User: The target is a DUF3806 domain-containing protein from Cyanobacteriota: MTVANEQITDASSNSGLSNFRITVEGLLELLDLEEEDEYGILRPTEYAFRTAMKLIAEAYDSMGNSFPKCSIGTDDQGSIRLAWQNLNTDCRVRLFCPSNAEDTAYIYHQKNQEYKSEDLISASTLVHWLEWFNQV

The starting binder is a nanobody: DVQLVESGGGLVQAGGSLRLSCAASGFQFRAYDMYWGRQAPGKGREWVSIIYALYGEIAYASSVKGRFTISRDNAKNTLYLQMNNLKPEDTALYYCAKAKGLKPDEVDSWGQGTQVTVSS

Predicted structure:
Amino acid sequence: MTVANEQITDASSNSGLSNFRITVEGLLELLDLEEEDEYGILRPTEYAFRTAMKLIAEAYDSMGNSFPKCSIGTDDQGSIRLAWQNLNTDCRVRLFCPSNAEDTAYIYHQKNQEYKSEDLISASTLVHWLEWFNQV
Amino acid sequence: DVQLVESGGGLVQAGGSLRLSCAASGFQFRAYDMYWGRQAPGKGREWVSIIYALYGEIAYASSVKGRFTISRDNAKNTLYLQMNNLKPEDTALYYCAKAKGLKPDEVDSWGQGTQVTVSS
């Protein structure tokens, strides 16, 4: 049953698929949060969720096995926040998915003390910086 | 409303240690990156340390690396800075800060600070 899949997995190292699946599961788990807590909006808004899911799915479609592991969270404003980090190279990429369309998603990237943020119009920007993240 | 209250500062001799605390309230503490900064007399503000919310990653300014340790207790909504092997150049007003978003230079709120004075 799994011999061909295992060989394909072994030959290409399937960490990207595993990272993507975990990321999607993490995003879906945020939808199970209560709508609010004592500080504000706890469950991400539909807009934040759709934005994050679209960007992540399109990035994985482009990167495949190269898609790196990330951490996922929300805040008390209904946004979604994703972070990629490499402790050995002091390198990180972070993605902000806003709670509504009045704000723009943005990406933040840093190596050592040098950092920059840019508005994220498309998944191609995310892919660019995640590929950079993988090479460092 | 956001409140950040620092404590634990004081006068200490060079080589000594201090532990700073920052009590946070009015926001979902666990969701936000938290920072320690400092400002010495006659100098600009200097980043000391950051602890990221999502992954718990920690970074330090080169001037304090190996001597200072940042930590957070999300259950107590408290940020800490353990300062060891203190030097006179560490003399400053130390303040904690709550990030606004994911950009490190966008601070939502600052504490009033706690004074640390290191005598030679």

How does it sit on the target?

Reply: Its three binding loops, the CDRs, cover a set of target strands and neighboring loops. In CDR1, Gln28 and Tyr32 meet an acidic patch around target Asp76, while Asp33 pairs with target Arg94. CDR2 lies over target Ala83, Gln85 and Arg92, and CDR3 rests against target Phe96, Tyr106 and Tyr108. Numbering is sequential along each chain, not by an antibody scheme. All structures and effects on binding here are computed, not measured.

User: What does Gln28→Tyr + Leu102→Glu do?

Reply: It ranks far worse than the start, our baseline, and yields no reliable pose. In the baseline, Gln28 hydrogen-bonds to target Asp37, and Leu102 nestles against target Leu95, Phe96 and Tyr106. Burying a charge there could be costly, but this round cannot separate the edits.

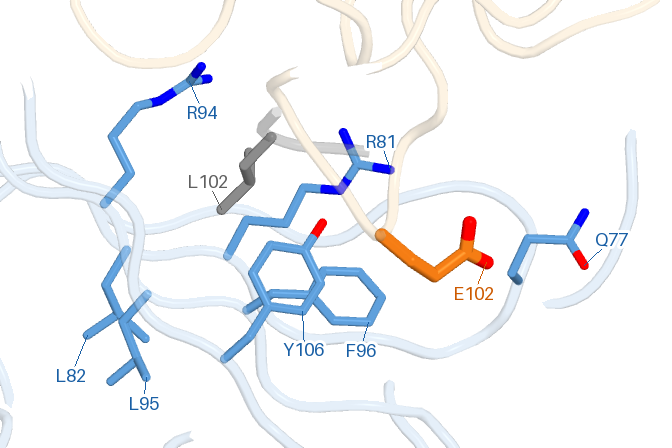
Leu102→Glu overlaid on the baseline pose, with the old side chain gray, the new one orange, and target residues including Phe96 and Tyr106 blue. Only one of the repeated predictions is pictured each time, with dashes for its possible hydrogen bonds; some don't hold up in repeat predictions, and the text doesn't count them.

User: What about Asp33→His?

Reply: The variant ranks far lower. Asp33 forms a salt bridge with target Arg94, which a mostly neutral histidine would probably lose, though the new complex is too uncertain to show it.

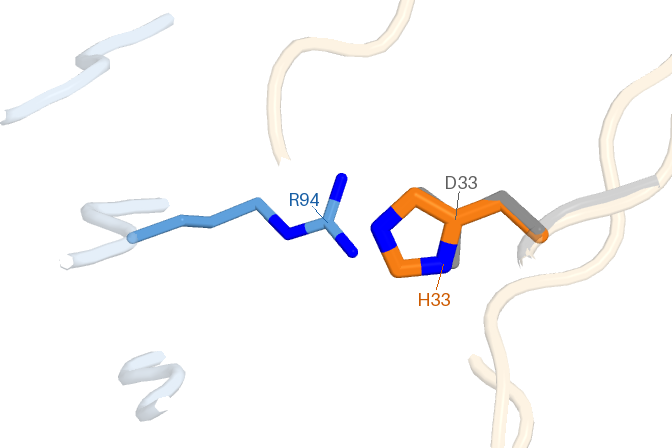
Asp33→His overlaid on the baseline pose beside target Arg94.

User: And Tyr32→Phe?

Reply: It is predicted to bind far more weakly. Tyr32 lies against target Asp75, Asp76 and Arg81 and hydrogen-bonds to Asp76. Phenylalanine lacks only the hydroxyl, suggesting that this bond matters, but there is no dependable pose to check.

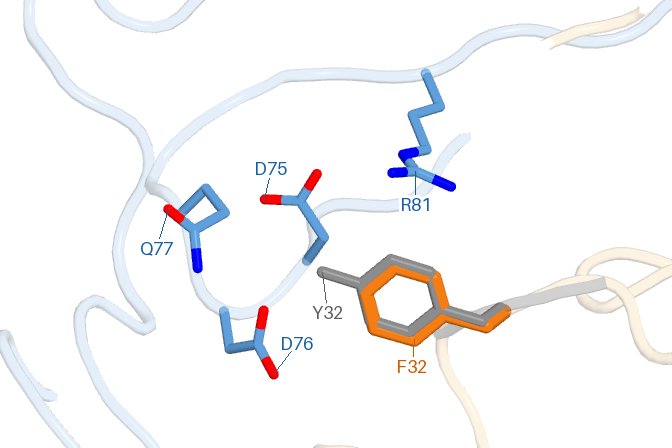
Tyr32→Phe overlaid on the baseline pose near target Asp75, Asp76 and Arg81.

User: How does Leu102→Phe + Pro104→Asp fare?

Reply: It ranks worse, and its placement is uncertain. Phenylalanine may crowd the space leucine fills, while aspartate gives up a rigid proline resting on target Tyr108 and Tyr115. Either could be responsible.

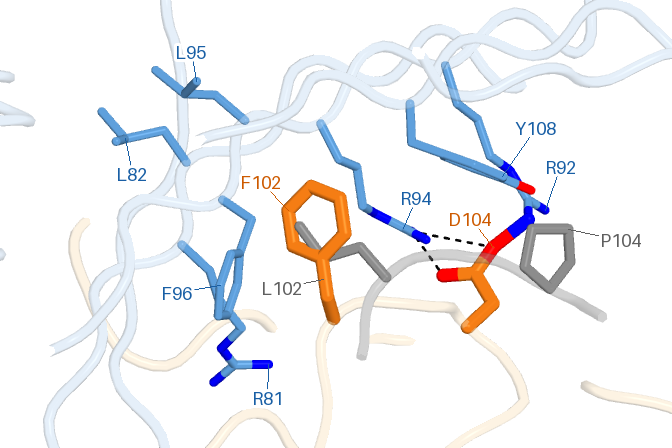
Leu102→Phe + Pro104→Asp with target Arg94, Phe96 and Tyr108.

User: What happens with Tyr52→Glu?

Reply: This ranks lower. Tyr52 leans on target Arg92 and Arg94 and hydrogen-bonds to Arg92 and Gln110. Glutamate cannot be placed reliably, but its charge apparently does not make up for the lost tyrosine, even beside arginines.

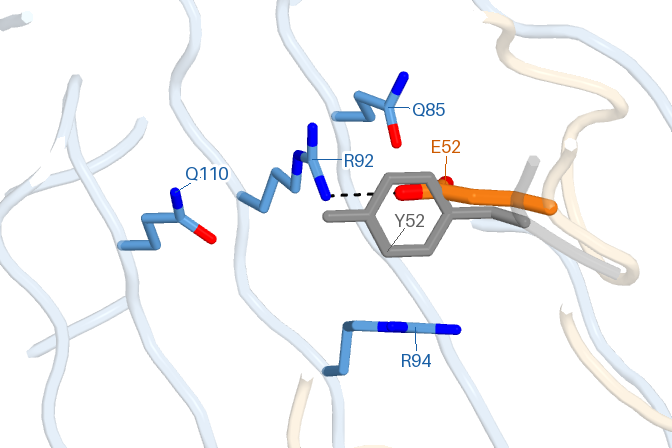
Tyr52→Glu with target Arg92, Arg94 and Gln110.

User: And Leu102→Asn?

Reply: Predicted binding is much weaker, with no trustworthy pose. Leucine fits among target Arg81, Arg94, Leu95, Phe96 and Tyr106. Asparagine is similar in size but polar, so the site probably favors a nonpolar side chain.

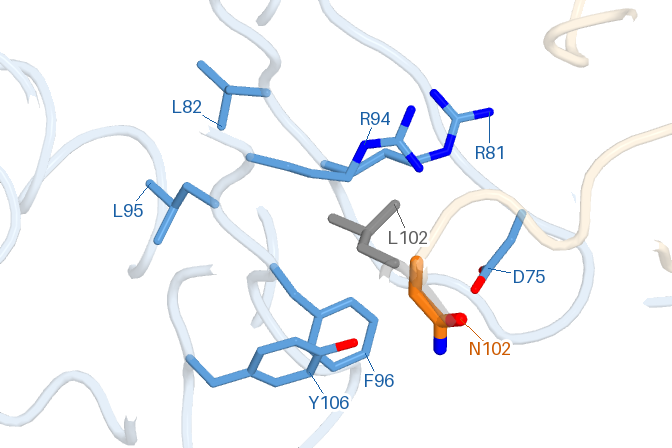
Leu102→Asn with target Leu95, Phe96 and Tyr106.

User: What comes of Gln28→Arg + Asp33→Trp?

Reply: The pair ranks far worse, and its contacts are unresolved. Arginine could suit the acidic patch that Gln28 touches, whereas tryptophan puts a bulky ring in place of target Arg94's charged partner. This round alone cannot apportion the loss.

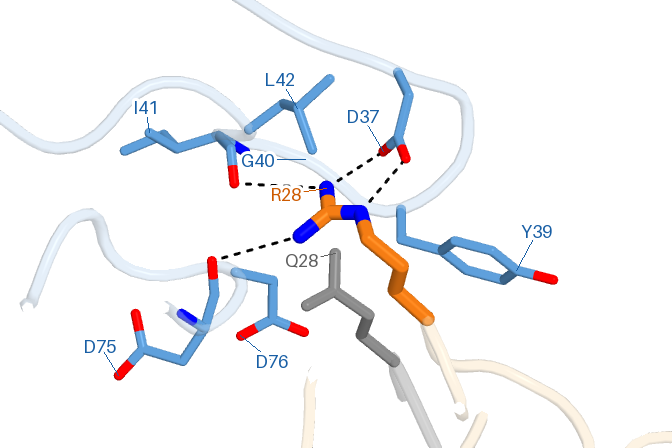
Gln28→Arg with target Asp37, Tyr39 and Asp76.

User: How about Lys103→Phe?

Reply: It ranks lower, so the start remains the baseline. Lys103 lies along target Tyr106 and Ser117. A rigid ring may fit there less easily than a flexible chain, though no clear pose emerges.

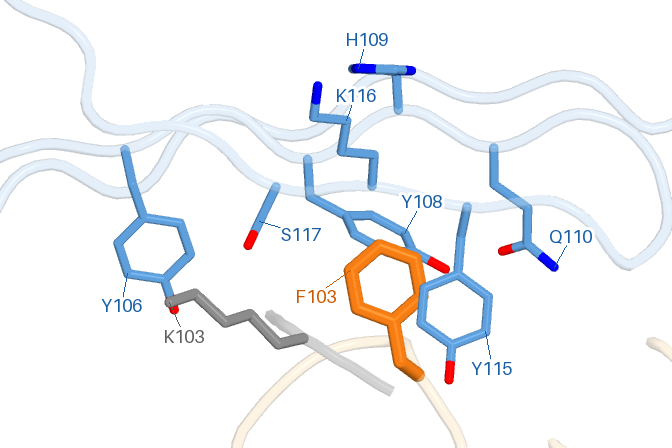
Lys103→Phe overlaid on the baseline pose near target Tyr106 and Ser117.

User: What does Glu57→Asp do?

Reply: It ranks better and becomes the baseline. Glu57 forms a salt bridge with target Arg92 but also sits near the negative target Asp90. The shorter aspartate keeps the bridge and the contact with target Gln85, while drawing away from Asp90 and Leu87. Reduced repulsion is the likely benefit.

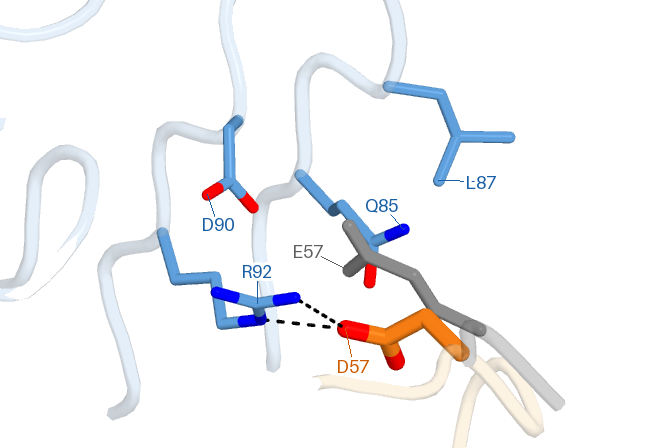
Glu57→Asp with target Gln85, Asp90 and Arg92.

User: And Gln28→Arg on that baseline?

Reply: It is predicted to bind more tightly and is carried forward. The hydrogen bond to target Asp37 becomes a salt bridge. Arginine keeps the contacts with target Tyr39 and Asp76, reaches Leu42, and hydrogen-bonds to the backbones of Ile41 and Asp75. Binder Tyr52 also gains a hydrogen bond to target Tyr108. A long, positive side chain seems to suit these acidic loops, which points to Asp33→Trp as the problem in the earlier pair.

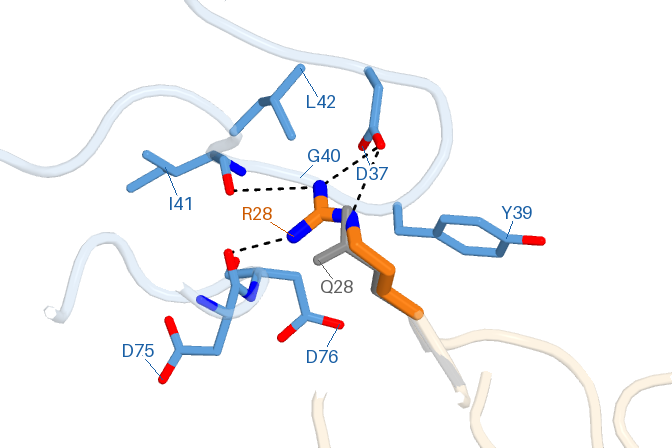
Gln28→Arg with target Asp37, Ile41, Leu42 and Asp75.

User: What about Tyr52→Phe + Asp57→Glu?

Reply: Together they rank worse. Phenylalanine still touches target Arg92 and Arg94 but loses the hydrogen bonds to Tyr108 and Gln110, and glutamate brings its charge back toward target Asp90. Both may contribute, despite new hydrogen bonds from Glu57 to target Gln85 and from binder Asn77 to target Tyr39.

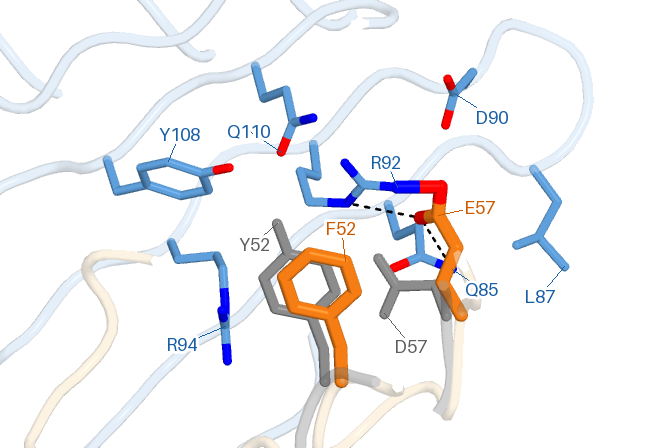
Tyr52→Phe + Asp57→Glu with target Asp90, Arg92, Tyr108 and Gln110.

User: And Tyr55→Phe?

Reply: It ranks about the same, and the baseline stays. The ring still meets target Ser71, Ala83 and Gln85. Contact with target Trp84 and a hydrogen bond to the Ala83 backbone disappear, so they seem to add little.

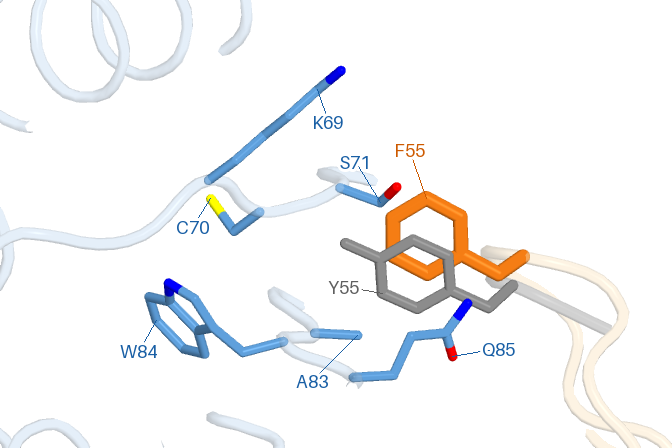
Tyr55→Phe with target Ser71, Ala83, Trp84 and Gln85.

User: How does Phe27→Tyr + Tyr55→Gly fare?

Reply: It ranks higher, and both edits join the baseline. Position 27 only grazes target Tyr39 and Asp76 before and after, while glycine gives up most of Tyr55's contacts. Binder Leu54 now meets target Ile72 and Gly73 instead of Leu82, and binder Asp57 reaches target Leu87. Removing the ring may let CDR2 settle differently, but neither edit is tested alone.

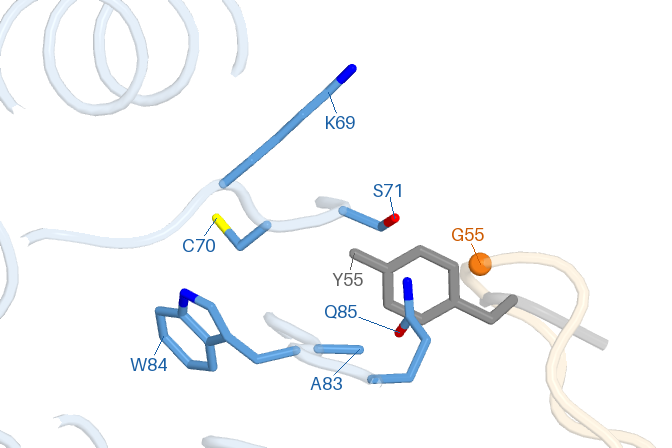
Tyr55→Gly with target Ser71, Ala83 and Gln85.

User: What happens with Tyr32→Glu?

Reply: Binding is predicted to weaken. Glutamate gains a salt bridge with target Arg81, but loses the ring's packing and puts a negative charge beside target Asp76. Binder Arg28 and Ala31 also lose contacts with that loop. These costs seem to outweigh both the bridge and a new contact between binder Ser62 and target Gln113.

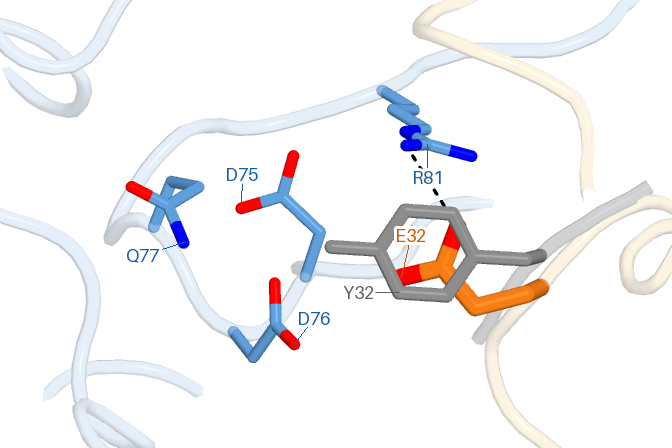
Tyr32→Glu with target Asp75, Asp76 and Arg81.

User: And Gly101→Met?

Reply: That ranks far lower. Glycine hardly meets the target, whereas methionine presses against target Asp75, Arg81 and Phe96. However, binder Asp33 loses its salt bridge to target Arg94, and target Arg81 loses its packing with binder Tyr32 and its hydrogen bond to the binder's Lys100 backbone. The added bulk appears to disrupt more valuable contacts than it makes.

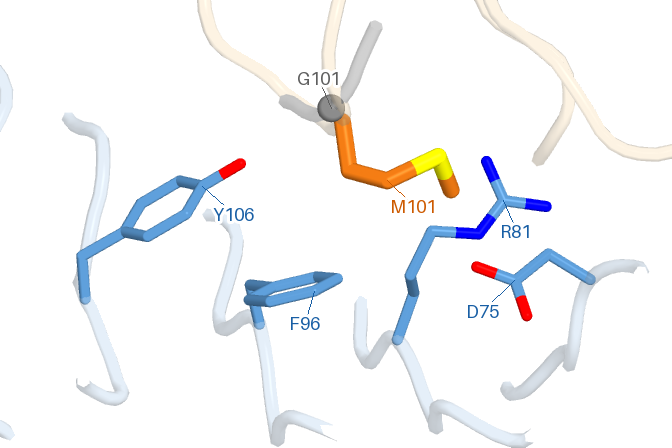
Gly101→Met with target Asp75, Arg81 and Phe96.

User: What does Tyr52→Asp do?

Reply: It ranks far worse. Tyrosine lies against target Arg92 and Arg94 and hydrogen-bonds to Gln110, while aspartate merely brushes Arg94. Binder Leu54 and Asp57 lose some packing too. As with glutamate, an acid seems a poor substitute for the ring.

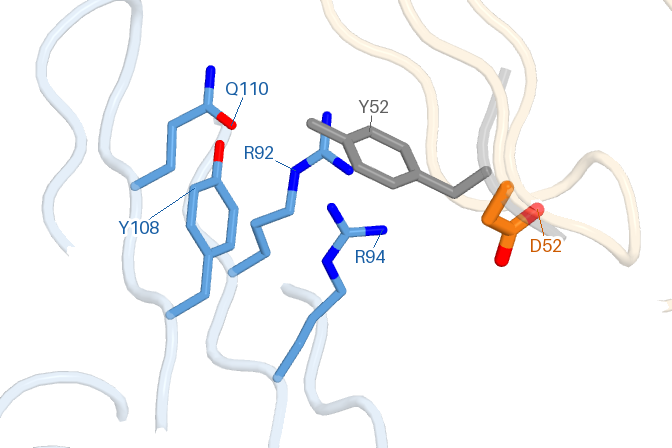
Tyr52→Asp with target Arg92, Arg94 and Gln110.

User: Which design ranks highest overall?

Reply: The one carrying Phe27→Tyr + Gln28→Arg + Tyr55→Gly + Glu57→Asp, which ranks far better than the start and has a confidently predicted interface: DVQLVESGGGLVQAGGSLRLSCAASGYRFRAYDMYWGRQAPGKGREWVSIIYALGGDIAYASSVKGRFTISRDNAKNTLYLQMNNLKPEDTALYYCAKAKGLKPDEVDSWGQGTQVTVSS

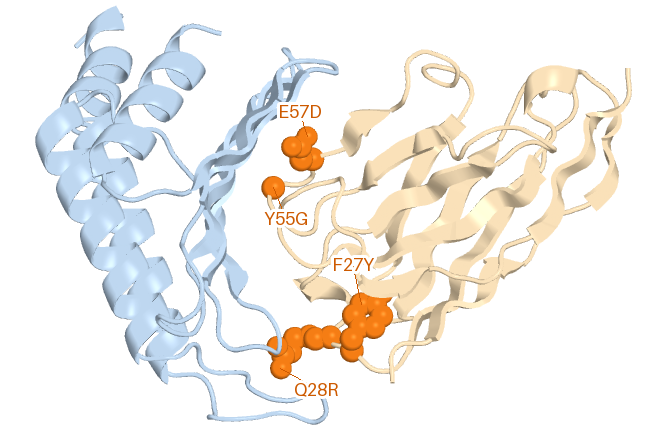
The whole final complex, with the target pale blue, the binder pale orange, and side chains that differ from the start as orange spheres.

User: What does this target want from a binder?

Reply: The predictions favor well-placed charges on the binder: Arg28 against target Asp37, Asp33 against target Arg94, and a short Asp57 that reaches target Arg92 while avoiding Asp90. They favor tyrosines at binder positions 32 and 52, which combine packing with hydrogen bonds, and a nonpolar leucine at 102. Binder Leu54, Lys103 and Pro104 supply further packing, while position 55 can do without a ring.

They disfavor bulk at binder position 101, rings at 33 or 103, a polar side chain at 102, and removing Tyr32's hydroxyl. Acids in place of Tyr32 or Tyr52 also rank lower, even with target arginines close by.